The target is ribosomal RNA small subunit methyltransferase G: MEEAAVKTWLVEELDVSRETLERLEKFSALLLEEATRQNLISRSTIDSFWDRHIRDSAQLLSLATPAARGGRWIDLGSGPGLPGMVLAIIGAMDMTLVEVRSRRVEFLQRAHEQLGLGERVHIEGRKVERVEAGVFDVIAARAFTALPKLFSLAHRFAGTEAQWLLPKGKSAQEELAEARRTWQGDFALHASLTNDEAFIIDARNVRPRRGS

The starting design is a 69-residue minibinder: MSEEEREELMRKVEEYIKEAMKDPEGTVYITEAEEALEVLKELNKRGYKSILYVLNDGSFIIKILRKYK

The predicted pose of the binder on its target:
């Protein structure tokens, strides 16, 4: 999908304002410039940046329940802020971005300041294990780690009504079936809008299976 | 997958989509993961927002939510 079509989709599906589109354009320019100095995104995705990164991130907001959209979100292994910075720009949530690589953390801090997102965006420059346990309404992670390890590391962040929104490749159902051997919960899949071989795992009430 | 197996799969997919479209709740029940994933992908390709629920016994329900604008 071309950049102009992605912008139309953002307006029509997510009610993104012109001011918010300008923030997304600024973020996109900041990210693309930083990608010339460090490895942030695949070179094969640069020519389709708005679809492969902006729309790919933004679609998670459309999958969140109405109650969760304005709640507390955590993005695990945020990298250059995908999906977390995009979601914070287009949404109203309190957003915690977790990233360990110092150059990526420095980029996130500069982007946060330049975008004027205020106190509702928090950057945790540490390993997930060292982030203070809190109650989050949404747990997001794109290409962070395998699903059983992700549940093990992050279920302590899940409030009672927490929604996990987890972009995965073509193996999403196989990963989920394997994880369900040791983890129980309410699980669903969505097709990705940006990749016809990819899915988004939608999980709730995630907890270890009895006797695990 | 052979061409014949692909054609049979897509015939089943079409039948599932027709069943879901007729259902008042927009749902269809599917036991096989390969078939359920293909229905979900085909609905997305046709511009439908849909969801695939994983049931406790490992079977599936697909629900059509709406058509994208």
């Amino acid at each position: 999908m071309e950049e102009a079509a992605v912008k139309t989709w953002l307006v029509e599906e997510l009610d993104v304002s012109r001011e918010t589109l300008e923030r997304l354009e600024k973020f996109s320019a900041l990210l693309l410039e930083e990608a010339t100095r460090q490895n942030l995104i695949s070179r094969s995705t640069i020519d389709s940046f708005w679809d492969r990164h902006i729309r790919d991130s933004a679609q998670l907001l459309s999958l969140a329940t109405p109650a969760a959209r304005g709640g507390r979100w955590i993005d695990l292994g945020s990298g250059p802020g995908l999906p977390g910075m995009v979601l914070a720009i287009i949404g109203a949530m309190d957003m915690t971005l977790v990233e360990v690589r110092s150059r990526r953390v420095e980029f996130l801090q500069r982007a946060h300041e330049q975008l004027g997102l205020g106190e509702r965006v928090h950057i945790e420059g540490r390993k997930v294990e060292r982030v203070e346990a809190g109650v989050f309404d949404v747990i997001a992670a794109r290409a962070f780690t395998a699903l059983p390890k992700l549940f093990s590391l992050a279920h302590r962040f899940a409030g009672t009504e927490a929604q996990w929104l987890l972009p995965k490749g073509k193996s999403a159902q196989e990963e989920l079936a394997e994880a369900r051997r040791t983890w129980q919960g309410d699980f669903a899949l969505h097709a990705s809008l940006t990749n016809d071989e990819a899915f988004i795992i939608d999980a709730r009430n995630v907890r270890p299976r009895r006797g695990s | 997958m052979s061409e014949e197996e692909r054609e049979e799969l897509m015939r089943k997919v079409e039948e599932y989509i027709k069943e879901a479209m007729k259902d008042p709740e927009g749902t269809v029940y599917i036991t096989e993961a390969e078939e359920a994933l293909e229905v979900l992908k085909e609905l997305n390709k046709r511009g439908y927002k849909s969801i695939l629920y994983v049931l406790n016994d490992g079977s599936f329900i697909i629900k059509i939510l709406r058509k994208y604008k």

The site centres on a target strand, Phe187 to Ala191, which pairs backbone to backbone with the binder's second strand. The binder's second helix lies across target Leu189, Ala191 and Phe199, while target helices supply Gln173, Arg180, Glu13 and Ser62 around the edges. All structures and outcomes here are computed predictions, unverified by experiment.

If Tyr53→His is made, binding to the target is likely to be better. Either ring, projecting from the binder's second strand, only grazes target Phe187 and Ala188, so the contacts do not explain the gain. This variant becomes the parent, the best design so far, on which the next mutations are made.

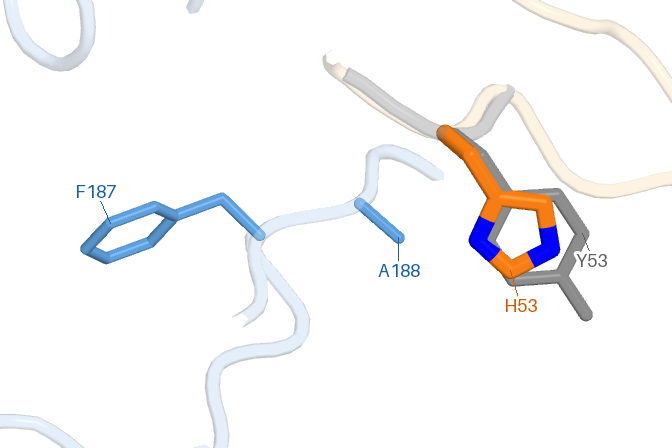
Tyr53→His beside target Phe187 and Ala188, with the old side chain gray, the new one orange and target residues blue. In every panel, a dashed line is a polar contact in that particular model; the text goes by what most predictions agree on, which may be fewer bonds.

Given Tyr16→His/Val39→Thr, the variant is expected to roughly equal the parent in binding. These positions, in the binder's first and second helices, make no lasting contact with the target before or after, which may be why more polar side chains matter little. The parent stays.

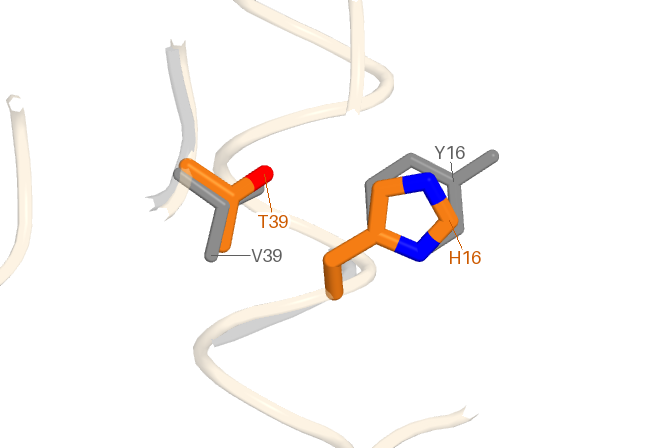
Tyr16→His/Val39→Thr, with no target residue near enough to be drawn.

In the Glu15→Ile/Val54→Phe variant, the predicted interaction is strengthened. On the binder's second strand, Val54 rests against target Arg180 and Phe187. The larger phenylalanine keeps these contacts and the backbone hydrogen bond to Phe187, and also reaches target Gln173, Leu176 and Leu189.

Nearby, binder Ala33 replaces Phe60 against target Gln173, binder Leu52 loses its packing with target Leu189, and binder Asn56 loses a backbone hydrogen bond to target Arg180. Position 15, in the first helix, stays off the interface. Filling a largely hydrophobic pocket is therefore a plausible explanation, although the two mutations are not tested apart. Both are carried forward.

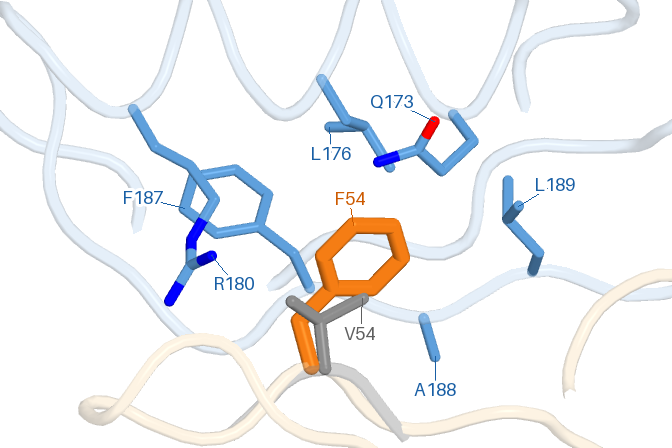
Val54→Phe among target Gln173, Leu176, Arg180, Phe187 and Leu189.

Leu52→Val brings a probable large impairment in binding and is dropped. Both residues make the same backbone hydrogen bond with target Leu189, so the contacts leave the loss unexplained. The shorter, β-branched valine may fit poorly where the two strands meet.

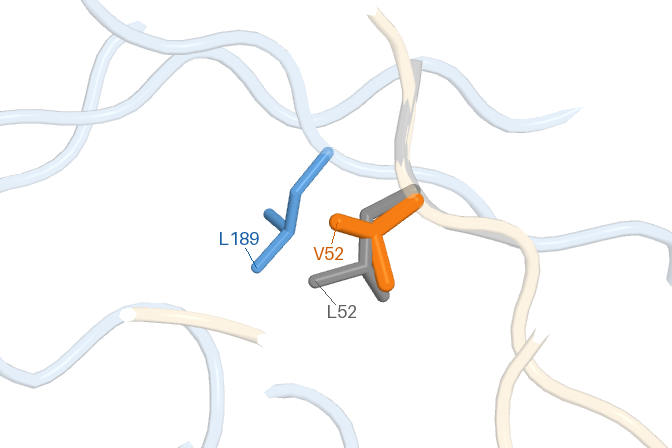
Leu52→Val next to target Leu189.

If the binder takes on Leu40→Phe/Lys69→Gly, its engagement with the target will likely be greatly impaired. In the second helix, Phe40 meets the same target residues as leucine does: Leu189, His190, Ala191 and Phe199. Glycine at the binder's end gives up a faint contact with target Glu12 and Glu13.

Binder Leu52 regains its packing, but Ala33 leaves target Gln173, and binder Asn44 and Lys49 lose hydrogen bonds to target Ser192 and Ser62. The bulky ring may displace the helix, though either mutation could contribute. Neither is kept.

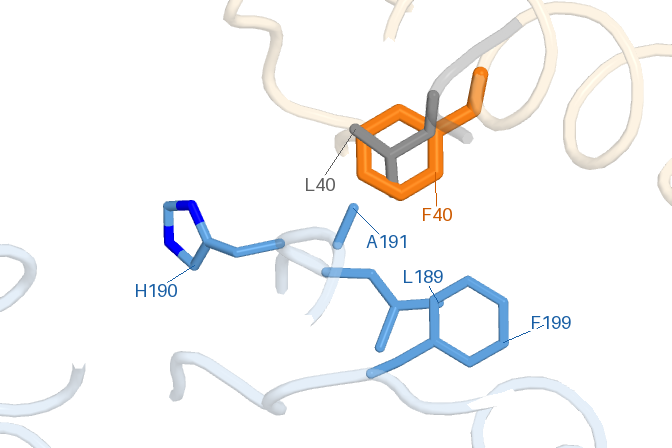
Leu40→Phe against target Leu189, His190, Ala191 and Phe199.

If Leu40→Val is made, binding is likely to be far poorer. Valine still touches target Ala191 and Phe199 but no longer reaches Leu189 or His190. Together with the previous variant, this suggests a space suited to leucine's length and shape. Leu40 remains.

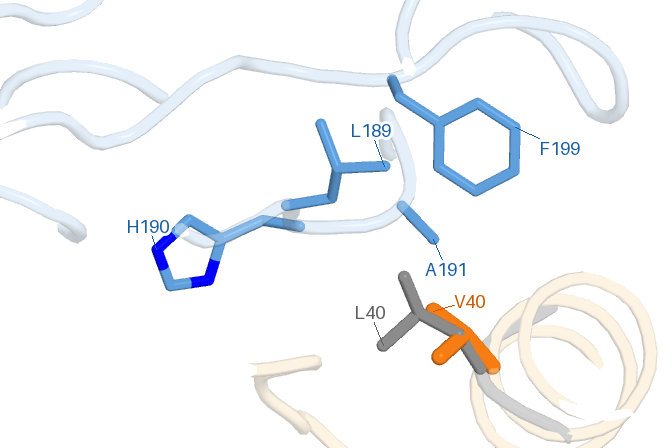
Leu40→Val with target Leu189, His190, Ala191 and Phe199.

Given Ile51→Gln/Phe54→Leu, the variant is expected to fall far short of the parent in binding. On the pairing strand, polar Gln51 retains target His190 but loses Ala188. Leu54 keeps its backbone bond and touches target Leu176 and Arg180, yet its side chain misses Gln173, Phe187 and Leu189. Binder His53 settles against target Ala188, while binder Ala33 leaves Gln173. Reduced nonpolar packing at either mutated position could explain the loss, and the parent stands.

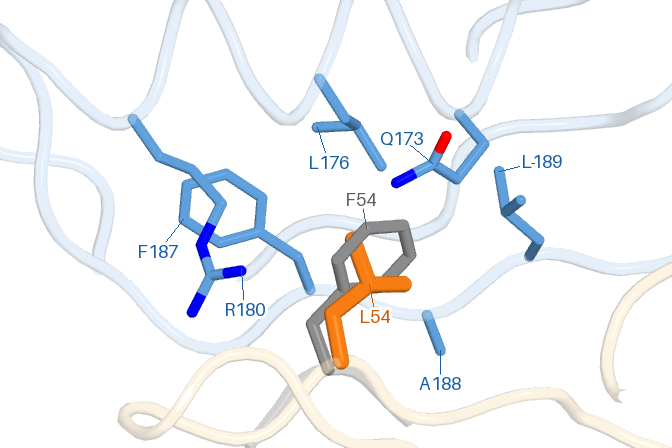
Phe54→Leu among target Gln173, Leu176, Arg180, Phe187 and Leu189.

In the His53→Tyr variant, the modelled interaction is weakened, consistent with the first comparison. The restored tyrosine leans on target Ala188, but the backbone hydrogen bond from binder Ser50 to target His190 disappears. An added contact need not mean a better design, and His53 stays.

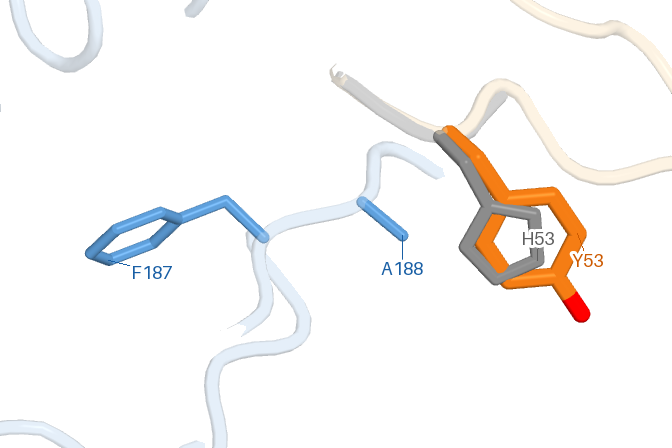
His53→Tyr beside target Phe187 and Ala188.

Asn44→Thr/Ile62→Val gives a probable improvement in binding. In the second helix, threonine keeps asparagine's contact with target Ala191 but gives up its hydrogen bond to the backbone of target Ser192. Position 62, on the third strand, has no persistent target contact with either residue. The contacts offer no clear reason for the gain, and neither mutation can be credited alone. Both enter the parent.

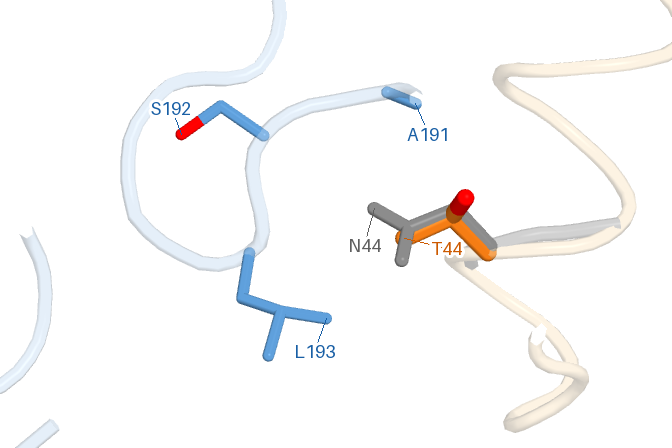
Asn44→Thr near target Ala191, Ser192 and Leu193.

If the binder takes on Arg66→Glu, its engagement will likely be impaired. Arginine on the third strand forms a salt bridge with target Glu13, whereas glutamate puts a negative charge beside that same carboxylate. Attraction presumably turns into repulsion, and Arg66 is retained.

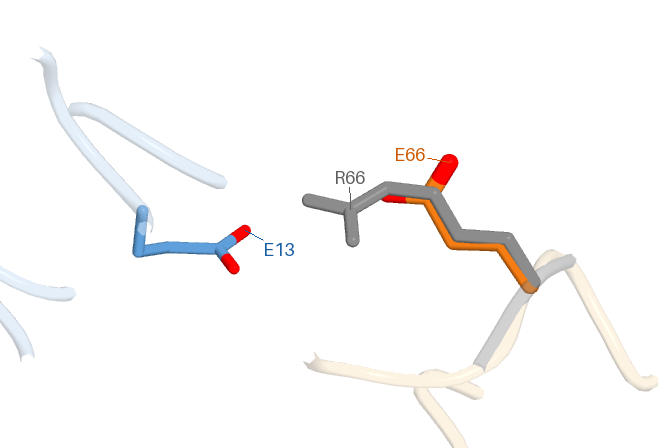
Arg66→Glu opposite target Glu13.

If Leu52→Arg/Phe60→Thr is made, binding is likely to be much poorer. In the parent, Leu52 pairs with target Leu189, and Phe60 on the third strand brushes target Gln173. The variant cannot be placed reliably on the target, so its contacts are unknown. A charge among nonpolar residues or the loss of an aromatic ring might disturb the interface or the fold. Both mutations are discarded.

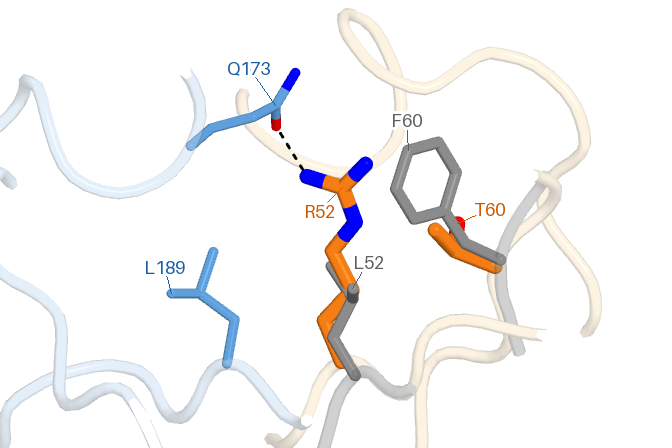
Leu52→Arg/Phe60→Thr with target Gln173 and Leu189.

Given Phe54→Gln/Arg66→Ile, the variant is expected to bind far less well than the parent. Gln54 preserves the backbone bond to target Phe187, but its side chain lies against Arg180 alone, and Ile66 cannot form the salt bridge to target Glu13.

Binder Leu52, His53 and Phe60 pick up packing contacts, while Ala33 and Lys49 lose their contacts with the target. Vacating the pocket and removing the charge pair probably both cost something. The parent is unchanged.

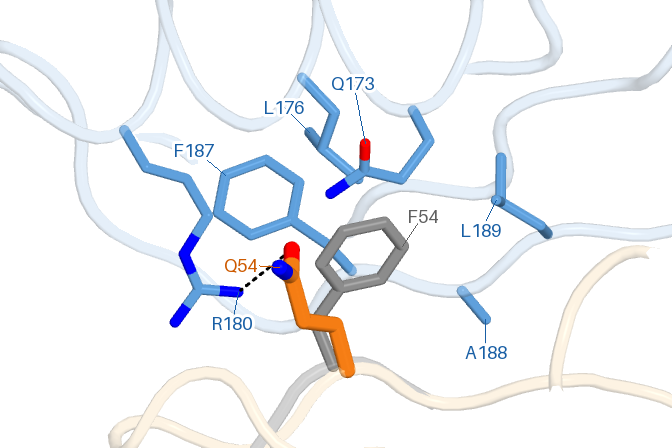
Phe54→Gln among target Gln173, Leu176, Arg180, Phe187 and Leu189.

In the Lys49→Leu variant, the predicted interaction is strengthened. Lysine, on the second strand, donates a hydrogen bond to the backbone of target Ser62 but sits near the positive charge of target Arg69. Leucine instead nestles against target Leu63. Relief of repulsion and a new hydrophobic contact appear to outweigh the lost bond, and Leu49 is carried forward.

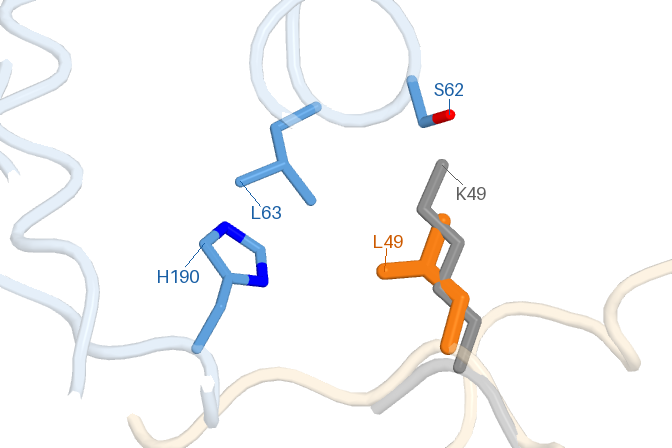
Lys49→Leu near target Ser62, Leu63 and His190.

Ser50→Ala/His53→Tyr is a probable wash for binding. Ala50 keeps the hydrogen bond to target His190, which uses the binder's backbone and needs no hydroxyl. Binder Tyr53 and Phe54 both gain contact with target Ala188. Tyrosine's earlier penalty is not evident here, so its effect may depend on Ala50 or on the mutations adopted since. The parent keeps Ser50 and His53.

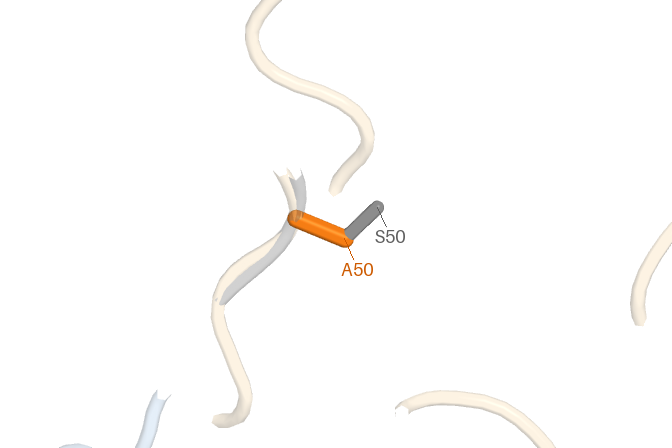
Ser50→Ala, with no target residue close enough to be shown.

If the binder takes on Leu49→Met, its engagement will likely be preserved. Methionine maintains the contact with target Leu63 and also touches Ser62, suggesting that either uncharged, hydrophobic side chain suits this spot. Leu49 stays.

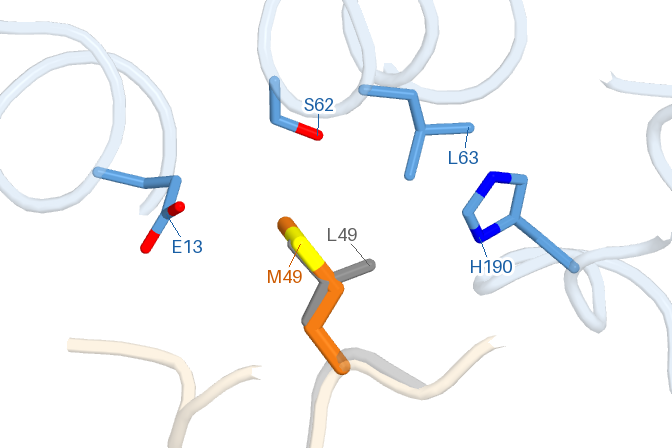
Leu49→Met with target Glu13, Ser62, Leu63 and His190.

The best design overall carries Glu15→Ile/Asn44→Thr/Lys49→Leu/Tyr53→His/Val54→Phe/Ile62→Val. It is predicted to bind far better than the starting design, and its interface is modelled with confidence.

Its sequence is: MSEEEREELMRKVEIYIKEAMKDPEGTVYITEAEEALEVLKELTKRGYLSILHFLNDGSFIVKILRKYK

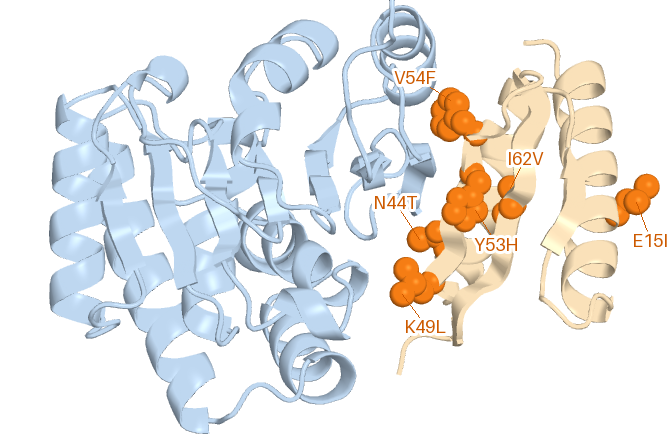
The final complex, with the target pale blue, the binder pale orange and side chains that differ from the start as orange spheres.

For this target, the predictions favor a binder strand that pairs with target Phe187 and Leu189 through the backbone of positions 54 and 52, surrounded by closely fitting nonpolar side chains. On the binder, that means phenylalanine at 54 for the pocket around target Leu176, leucine at 40 and 52, and probably isoleucine at 51. Binder Ala33, Leu37, Lys41 and Thr44 extend the contact along the helix. At the edges, the predictions favor leucine or methionine at 49 against target Leu63 and arginine at 66 opposite target Glu13, with histidine the safer choice at 53.

The changes to avoid are valine at 40 or 52, a positive charge at 49 and a negative one at 66. On the less direct evidence of paired mutations, the predictions also disfavor a bulky ring at 40, arginine at 52, and a smaller or polar replacement for Phe54.